The target was the protein with UniProt accession Q9FT69.

Target sequence: LSTWVAHKDCLVLAATGSGKSLCFQIPALLTGKVVVVISPLISLMHDQCLKLSRHKVSACFLGSGQLDNCIEEKAMQGMYQIIYVCPETVVRLIKPLQKLAKTHGIALFAIDEAHCVSKWGHDFRPHYRKLSVLRENFCASNLEFLEYDVPIMALTATATVNVQEDILESLHLSKET

Starting nanobody binder (numbered sequentially): QLQLVETGGGLVKPGGSLRLSCVVSGFTFSHYAMAWVRQAPGKELEWVSGISPSGGRIYYKDSVKGRFTISTDNAKNTLYLQMSSLKPEDTAVYYCARYSRDWTYNMFDYWGQGTQVTVSS

Computed backbone of the complex, before any changes:
Amino acid sequence: LSTWVAHKDCLVLAATGSGKSLCFQIPALLTGKVVVVISPLISLMHDQCLKLSRHKVSACFLGSGQLDNCIEEKAMQGMYQIIYVCPETVVRLIKPLQKLAKTHGIALFAIDEAHCVSKWGHDFRPHYRKLSVLRENFCASNLEFLEYDVPIMALTATATVNVQEDILESLHLSKET
Amino acid sequence: QLQLVETGGGLVKPGGSLRLSCVVSGFTFSHYAMAWVRQAPGKELEWVSGISPSGGRIYYKDSVKGRFTISTDNAKNTLYLQMSSLKPEDTAVYYCARYSRDWTYNMFDYWGQGTQVTVSS
Repeated sequence: LSTWVAHKDCLVLAATGSGKSLCFQIPALLTGKVVVVISPLISLMHDQCLKLSRHKVSACFLGSGQLDNCIEEKAMQGMYQIIYVCPETVVRLIKPLQKLAKTHGIALFAIDEAHCVSKWGHDFRPHYRKLSVLRENFCASNLEFLEYDVPIMALTATATVNVQEDILESLHLSKET
Repeated sequence: QLQLVETGGGLVKPGGSLRLSCVVSGFTFSHYAMAWVRQAPGKELEWVSGISPSGGRIYYKDSVKGRFTISTDNAKNTLYLQMSSLKPEDTAVYYCARYSRDWTYNMFDYWGQGTQVTVSS
């Protein structure tokens, strides 16, 4: 949690069921800014939104599996604190998300199941490798209204050293050796 | 009065089939997206499938794709879930639910009472 307060990227390695999702949910609640979460599965996004709805946190998901076209419009107008998106959809929404960052602020991008970026992992998903565009399109050098780059938080429950290195490299995160 | 009533649950052997029905009243069925949501003993609610108001967009949880089919009959105001190749892990109470048109407050605004599905040898 202290990493996003310092406006830096991070990789979170946490077991399933250890409260991994709180790492990105708490920043949304504390800042009042939007948190955008990239997730690989429609069912995961449904279940997370259902859980947050029961706790009265405004949330939605966008992309594949969304049955109401009006939800995307409302999300881009800042109506939801937490927006789940599938990887291919976030790439399509770069420009609307830049506007959302200007009008309401984006506290961070969370890339859930980040091991999906790695062919060494058990669940490779090719669209995850395109997520480096988030760094490129939400950095202070490219958006004059940003004081700091929007932090990227990558989260996974399991990752070998090779997978961790592939995550950091593919998403253009910290290059510490 | 707005009601969603599930029927068709029961005990079935692994590999068997069941068809769940959800009869709705009190709203224009064809104007709302609908879902099936289940809860296994001791587990959280789990989305299973959703269908658009027109029936033109249908989505499934990956673990049920190819085994379950969601459908509607607007003339009967009924939502269906055809389940085949049932497995013990499909054991749960199955609810039909109506998607809210504005997720700011709730994702699902009305729920049925649920119907028990038990898959056991």

All structures and outcomes here were computed from models, not measured.

Round 1 made the substitutions R101->K, Y105->N and N106->T in the binder's CDR3. R101 had a backbone hydrogen bond to target K74, while Y105 and N106 only grazed target S53. The predicted effect was neutral, so the starting sequence remained the working design. K101 kept the backbone bond, T106 hydrogen-bonded to target S53, and binder T104 settled against target M79 and Y80, all without evident gain.

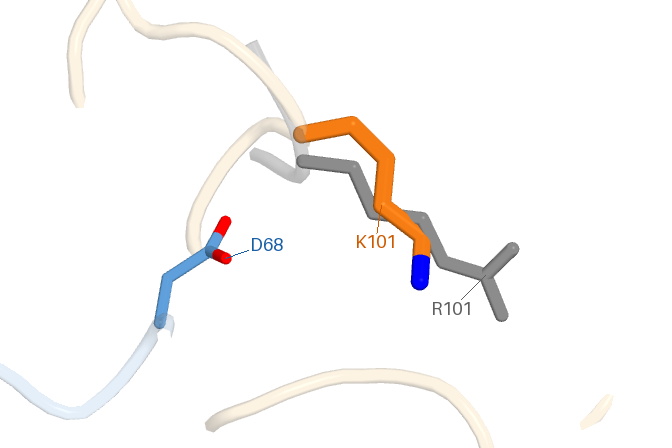
R101->K near target D68, with the old side chain gray, the new one orange and the target blue. Only one of the repeated predictions is pictured each time, with dashes for its possible hydrogen bonds; the text counts only contacts that most of the models share.

Round 2 tried S52->L and R57->S in CDR2. S52 brushed target L67, while R57 lay against it and hydrogen-bonded to target N69 and the backbone of target Q66 and L67. The pair was predicted to be severely damaging and was discarded. The variant could not be placed reliably on the target. Serine was probably too short to replace arginine's bonds, though leucine's bulk may also have interfered.

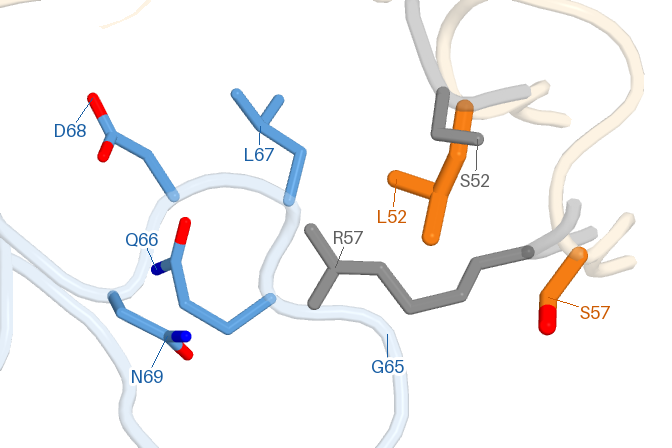
R57->S and S52->L beside target G65 through N69.

Round 3 applied Y105->E and N106->T to the residues skimming target S53. They were predicted to be harmless but no improvement, and were dropped. T106 again bonded to target S53, while E105 stayed peripheral, which may be why its charge mattered little.

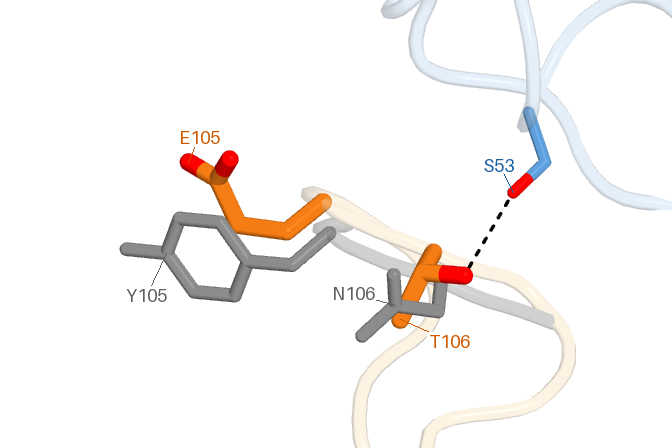
N106->T and Y105->E near target S53.

In round 4, Y105->R and N106->T revisited that edge, joined by R98->K at a position without stable target contact. Predicted binding was about the same, and the working design stood. The T106 bond reappeared and binder T104 leaned on target Y80, but K98 and R105 engaged no more than their predecessors. Position 105 seemed to accept either charge.

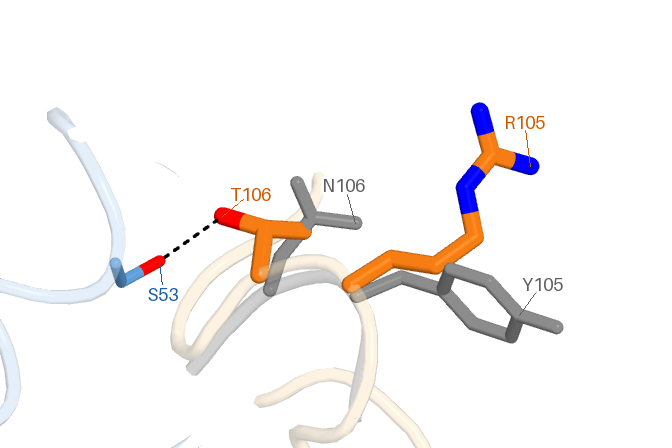
N106->T and Y105->R near target S53.

Round 5 combined Y105->K and N106->T, beside target S53, with T104->Y, where threonine lightly touched target S58, M79 and Y80. The variant was predicted to bind slightly more tightly and became the working design. Y104 rested on target S58 and M79, and T106 bonded to target S53. The broad ring may have buried more surface, but its effect was not separated from that of K105.

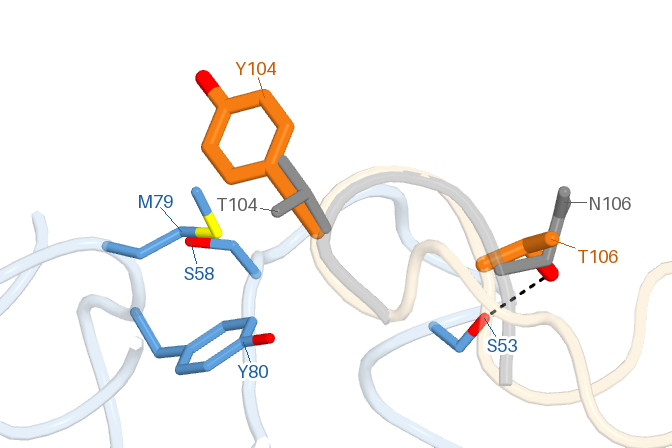
T104->Y and N106->T with target S53, S58, M79 and Y80.

Round 6 tested W103->V alone. This CDR3 tryptophan nestled among target C49, C60, F61, Q66, I71 and Y80. The predicted effect was strongly negative, and W103 stayed. No convincing bound arrangement emerged, presumably because a small, branched valine could not cover the largely hydrophobic patch spanned by the indole ring.

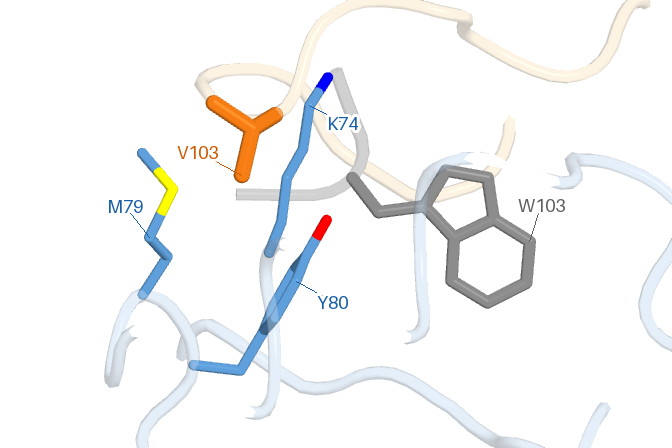
W103->V with target K74, M79 and Y80, the previous binder overlaid on the variant's model.

Round 7 paired R57->I, at the arginine bonded to the target's Q66 to N69 loop, with W103->L, at the tryptophan on the hydrophobic patch. The variant was far inferior by the score and was set aside. Its placement was uncertain. Isoleucine offers no side-chain hydrogen bonds and leucine lacks a broad ring, so either loss could have contributed.

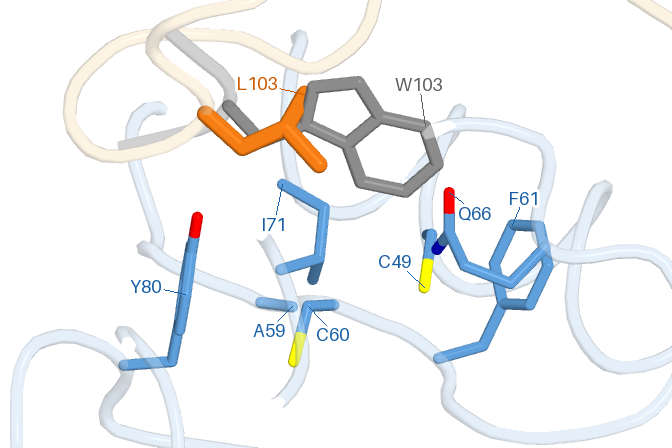
W103->L among target C49, C60, F61, Q66, I71 and Y80.

Round 8 introduced Y104->T and F108->M in CDR3. Y104 had lain against target S58 and M79, and F108 against target L50. The pair was predicted to be advantageous and entered the working design. T104 now contacted target M79 and Y80, M108 scarcely reached target L50, and binder W103 lost its packing with target Q66. These contacts did not readily explain the gain.

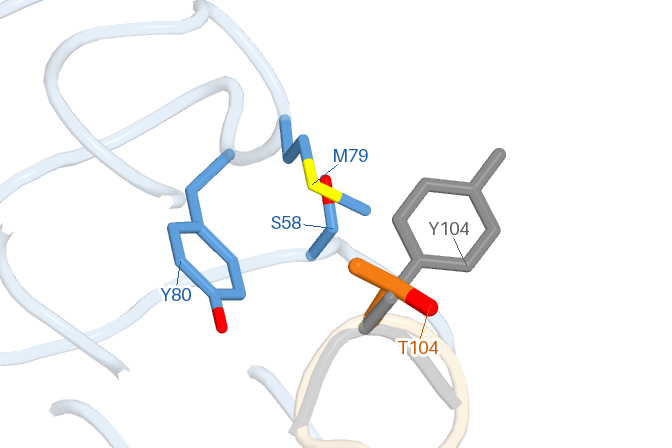
Y104->T beside target S58, M79 and Y80.

Round 9 brought together I51->F, R57->Y, W103->A and M108->Y. I51 and M108 had only skirted target L67 and L50, respectively, whereas R57 held the target loop and W103 covered target C60, F61, I71 and Y80. The set was predicted to be very harmful and was rejected. The model gave no dependable complex. Removing the indole was a likely cause, given round 6, though the other substitutions may have added to it.

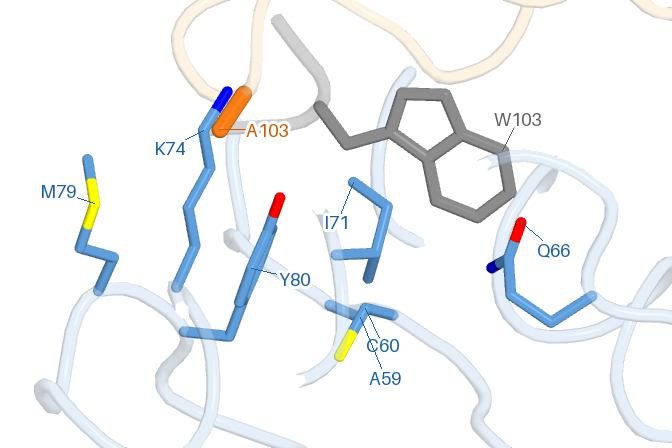
W103->A with target A59, C60, Q66, I71, K74, M79 and Y80.

Round 10 made H31->W, R101->K and M108->F. H31, in CDR1, had no lasting target contact, R101 brushed target D68 and K74, and M108 brushed target L50. The variant was predicted to bind slightly more weakly and was not kept. F108 regained its packing against target L50, W31 stayed unengaged and K101 remained marginal, leaving the small decline unexplained.

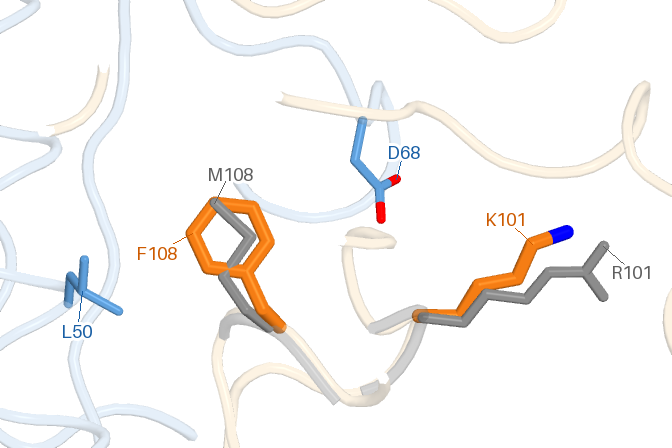
R101->K and M108->F with target D68 and L50.

Round 11 repeated R101->K and M108->F at those lightly engaged positions, adding A33->N and K105->R. A33, in CDR1, sat against target L67, while K105 had no steady partner. The predicted effect was slightly positive, and all four were carried forward. N33 kept the packing and hydrogen-bonded to the backbone of target L67. K101 made a backbone bond to target K74, F108 met target L50, and R105 grazed target S53. The asparagine amide plausibly suited the exposed loop backbone, but it was never tested alone.

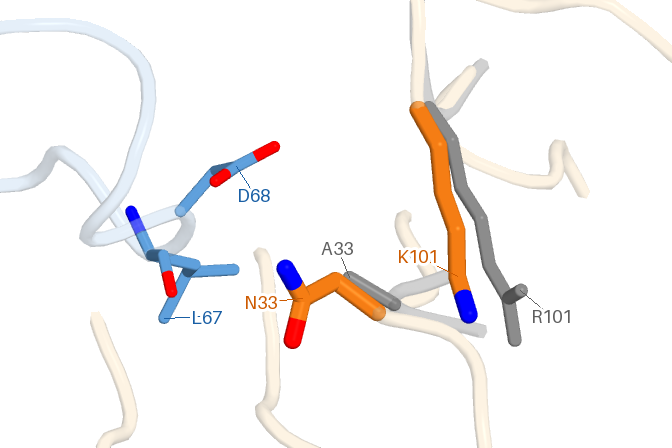
A33->N and R101->K near target L67 and D68.

Round 12 comprised H31->R, G50->S, K65->Q and R105->K. G50, in CDR2, just reached target L67, and R105 just reached target S53. H31 and framework K65 had no stable contacts. The combination was predicted to be helpful and became the working design. S50 lightly touched target H46 and L67, while the other new residues stayed unengaged. Elsewhere, binder E44 gained a salt bridge to target K51, but binder N33 and W47 lost their hydrogen bonds to target L67 and H46, respectively, and binder Y99 stopped packing against target L67. Serine may have subtly shifted the fit, though this mixed picture established no cause.

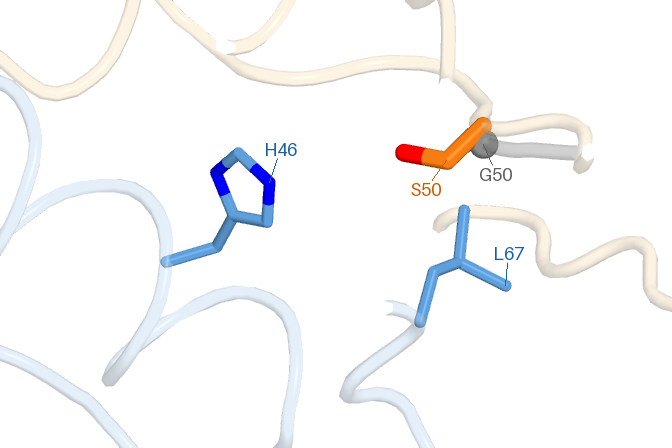
G50->S near target H46 and L67.

Round 13 tried R31->S, K61->R and Q65->K. Only framework K61 had approached the target, brushing its S43 and D47. The substitutions were predicted to be tolerated, without benefit, and were not adopted. R61 lay against target S43 and formed a salt bridge with target D47. Such surface pairs often gain little, because both charges must shed water.

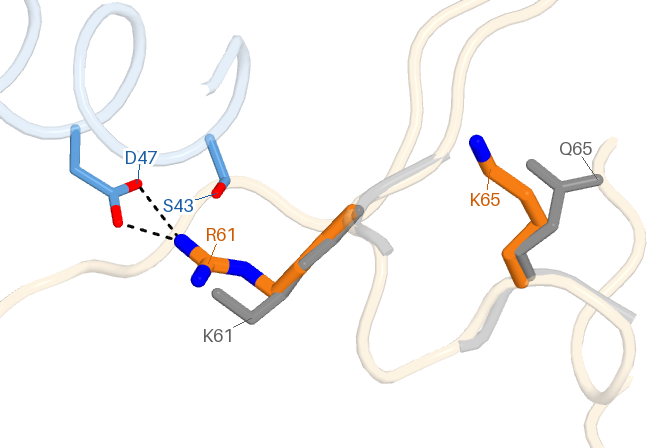
K61->R and Q65->K with target S43 and D47.

Round 14 made R57->L and M107->F. R57 had hydrogen-bonded to target N69 and the backbone of target L67. M107, in CDR3, lay on target helix residues H46, C49 and L50, with a backbone bond to target S53. The variant was predicted to bind far more weakly and was abandoned. L57 still met target L67 but lost the hydrogen bonds. F107 kept methionine's contacts and added target F61, while binder T106 lost its bond to target S53. Binder W47 regained its bond to target H46, and binder S50 pressed against target L67. Losing arginine was the likeliest cause, consistent with its other replacements, although crowding by F107 remained possible.

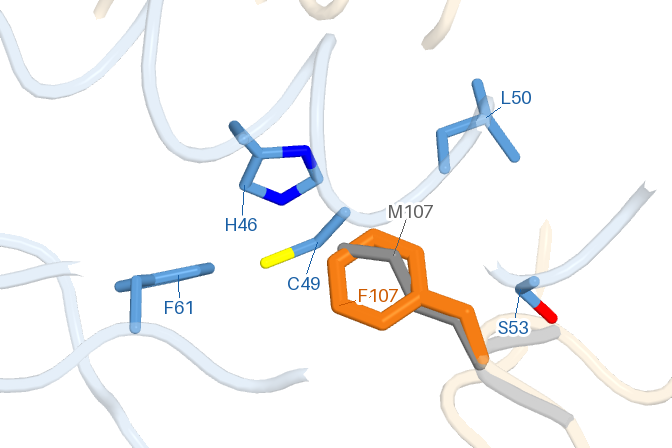
M107->F among target H46, C49, L50, S53 and F61.

Round 15 changed residues lacking stable target contacts, through R31->S, S54->K and K105->R. The prediction hardly moved, and the working design was retained. None of the new side chains engaged the target. The salt bridge from binder E44 to target K51 disappeared, suggesting that it contributed little.

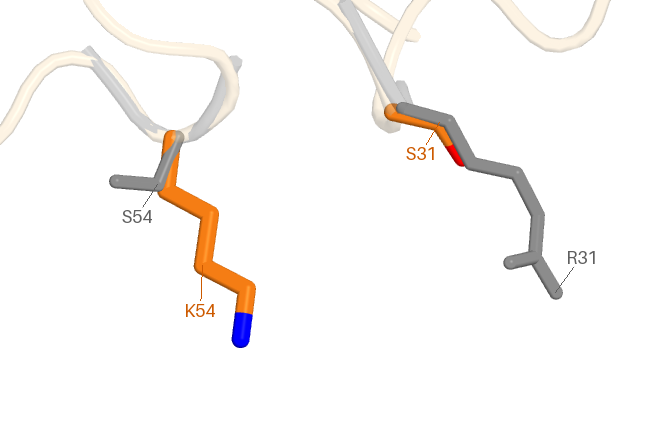
R31->S and S54->K, with no target residue near enough to draw.

Round 16 joined R31->S and S54->K, both at unengaged positions, with K61->R, where lysine skimmed target S43 and D47. The predicted effect was negligible, and nothing was carried forward. R61 again contacted target S43 and paired with target D47, while S31 and K54 found no partners. As before, the cost of shedding water may have offset the attraction.

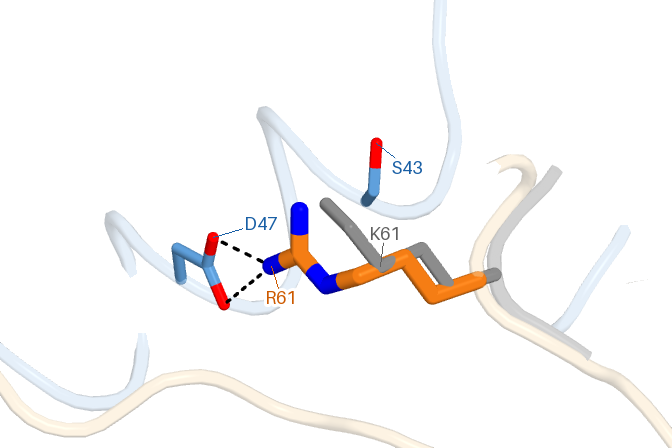
K61->R beside target S43 and D47.

The best design overall came from round 12, and differed from the start by H31->R, A33->N, G50->S, K65->Q, R101->K, Y105->K and N106->T. It was far superior to the start by the score, with moderate confidence in its predicted interface.

Final sequence: QLQLVETGGGLVKPGGSLRLSCVVSGFTFSRYNMAWVRQAPGKELEWVSSISPSGGRIYYKDSVQGRFTISTDNAKNTLYLQMSSLKPEDTAVYYCARYSKDWTKTMFDYWGQGTQVTVSS

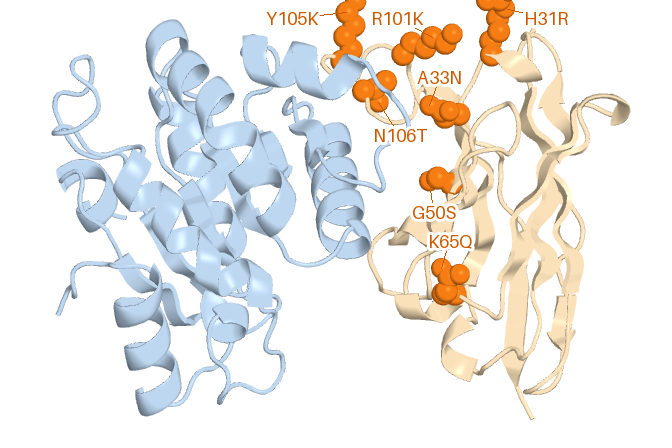
The final complex, with the target pale blue, the binder pale orange and side chains differing from the start as orange spheres.

Above all, the predictions favored a broad indole at binder position 103, against target C60, F61, I71 and Y80, and a long hydrogen-bond donor, arginine, at 57, reaching target L67 and N69. Binder N33 and Y59 also flanked target L67. Large nonpolar or aromatic binder residues (L45, W47, Y99, M107, F108 and W111) covered the target helix around H46 and L50, though most were never varied, and methionine also served at 108. The favored design had small hydroxyl-bearing residues at 50, 104 and 106, none with an isolated benefit. Binder positions 31, 54, 61, 65 and 105 accepted different polar side chains, and extra salt bridges earned little. The substitutions to avoid were those that shrank W103 or replaced R57, since every variant containing one was predicted to be far worse.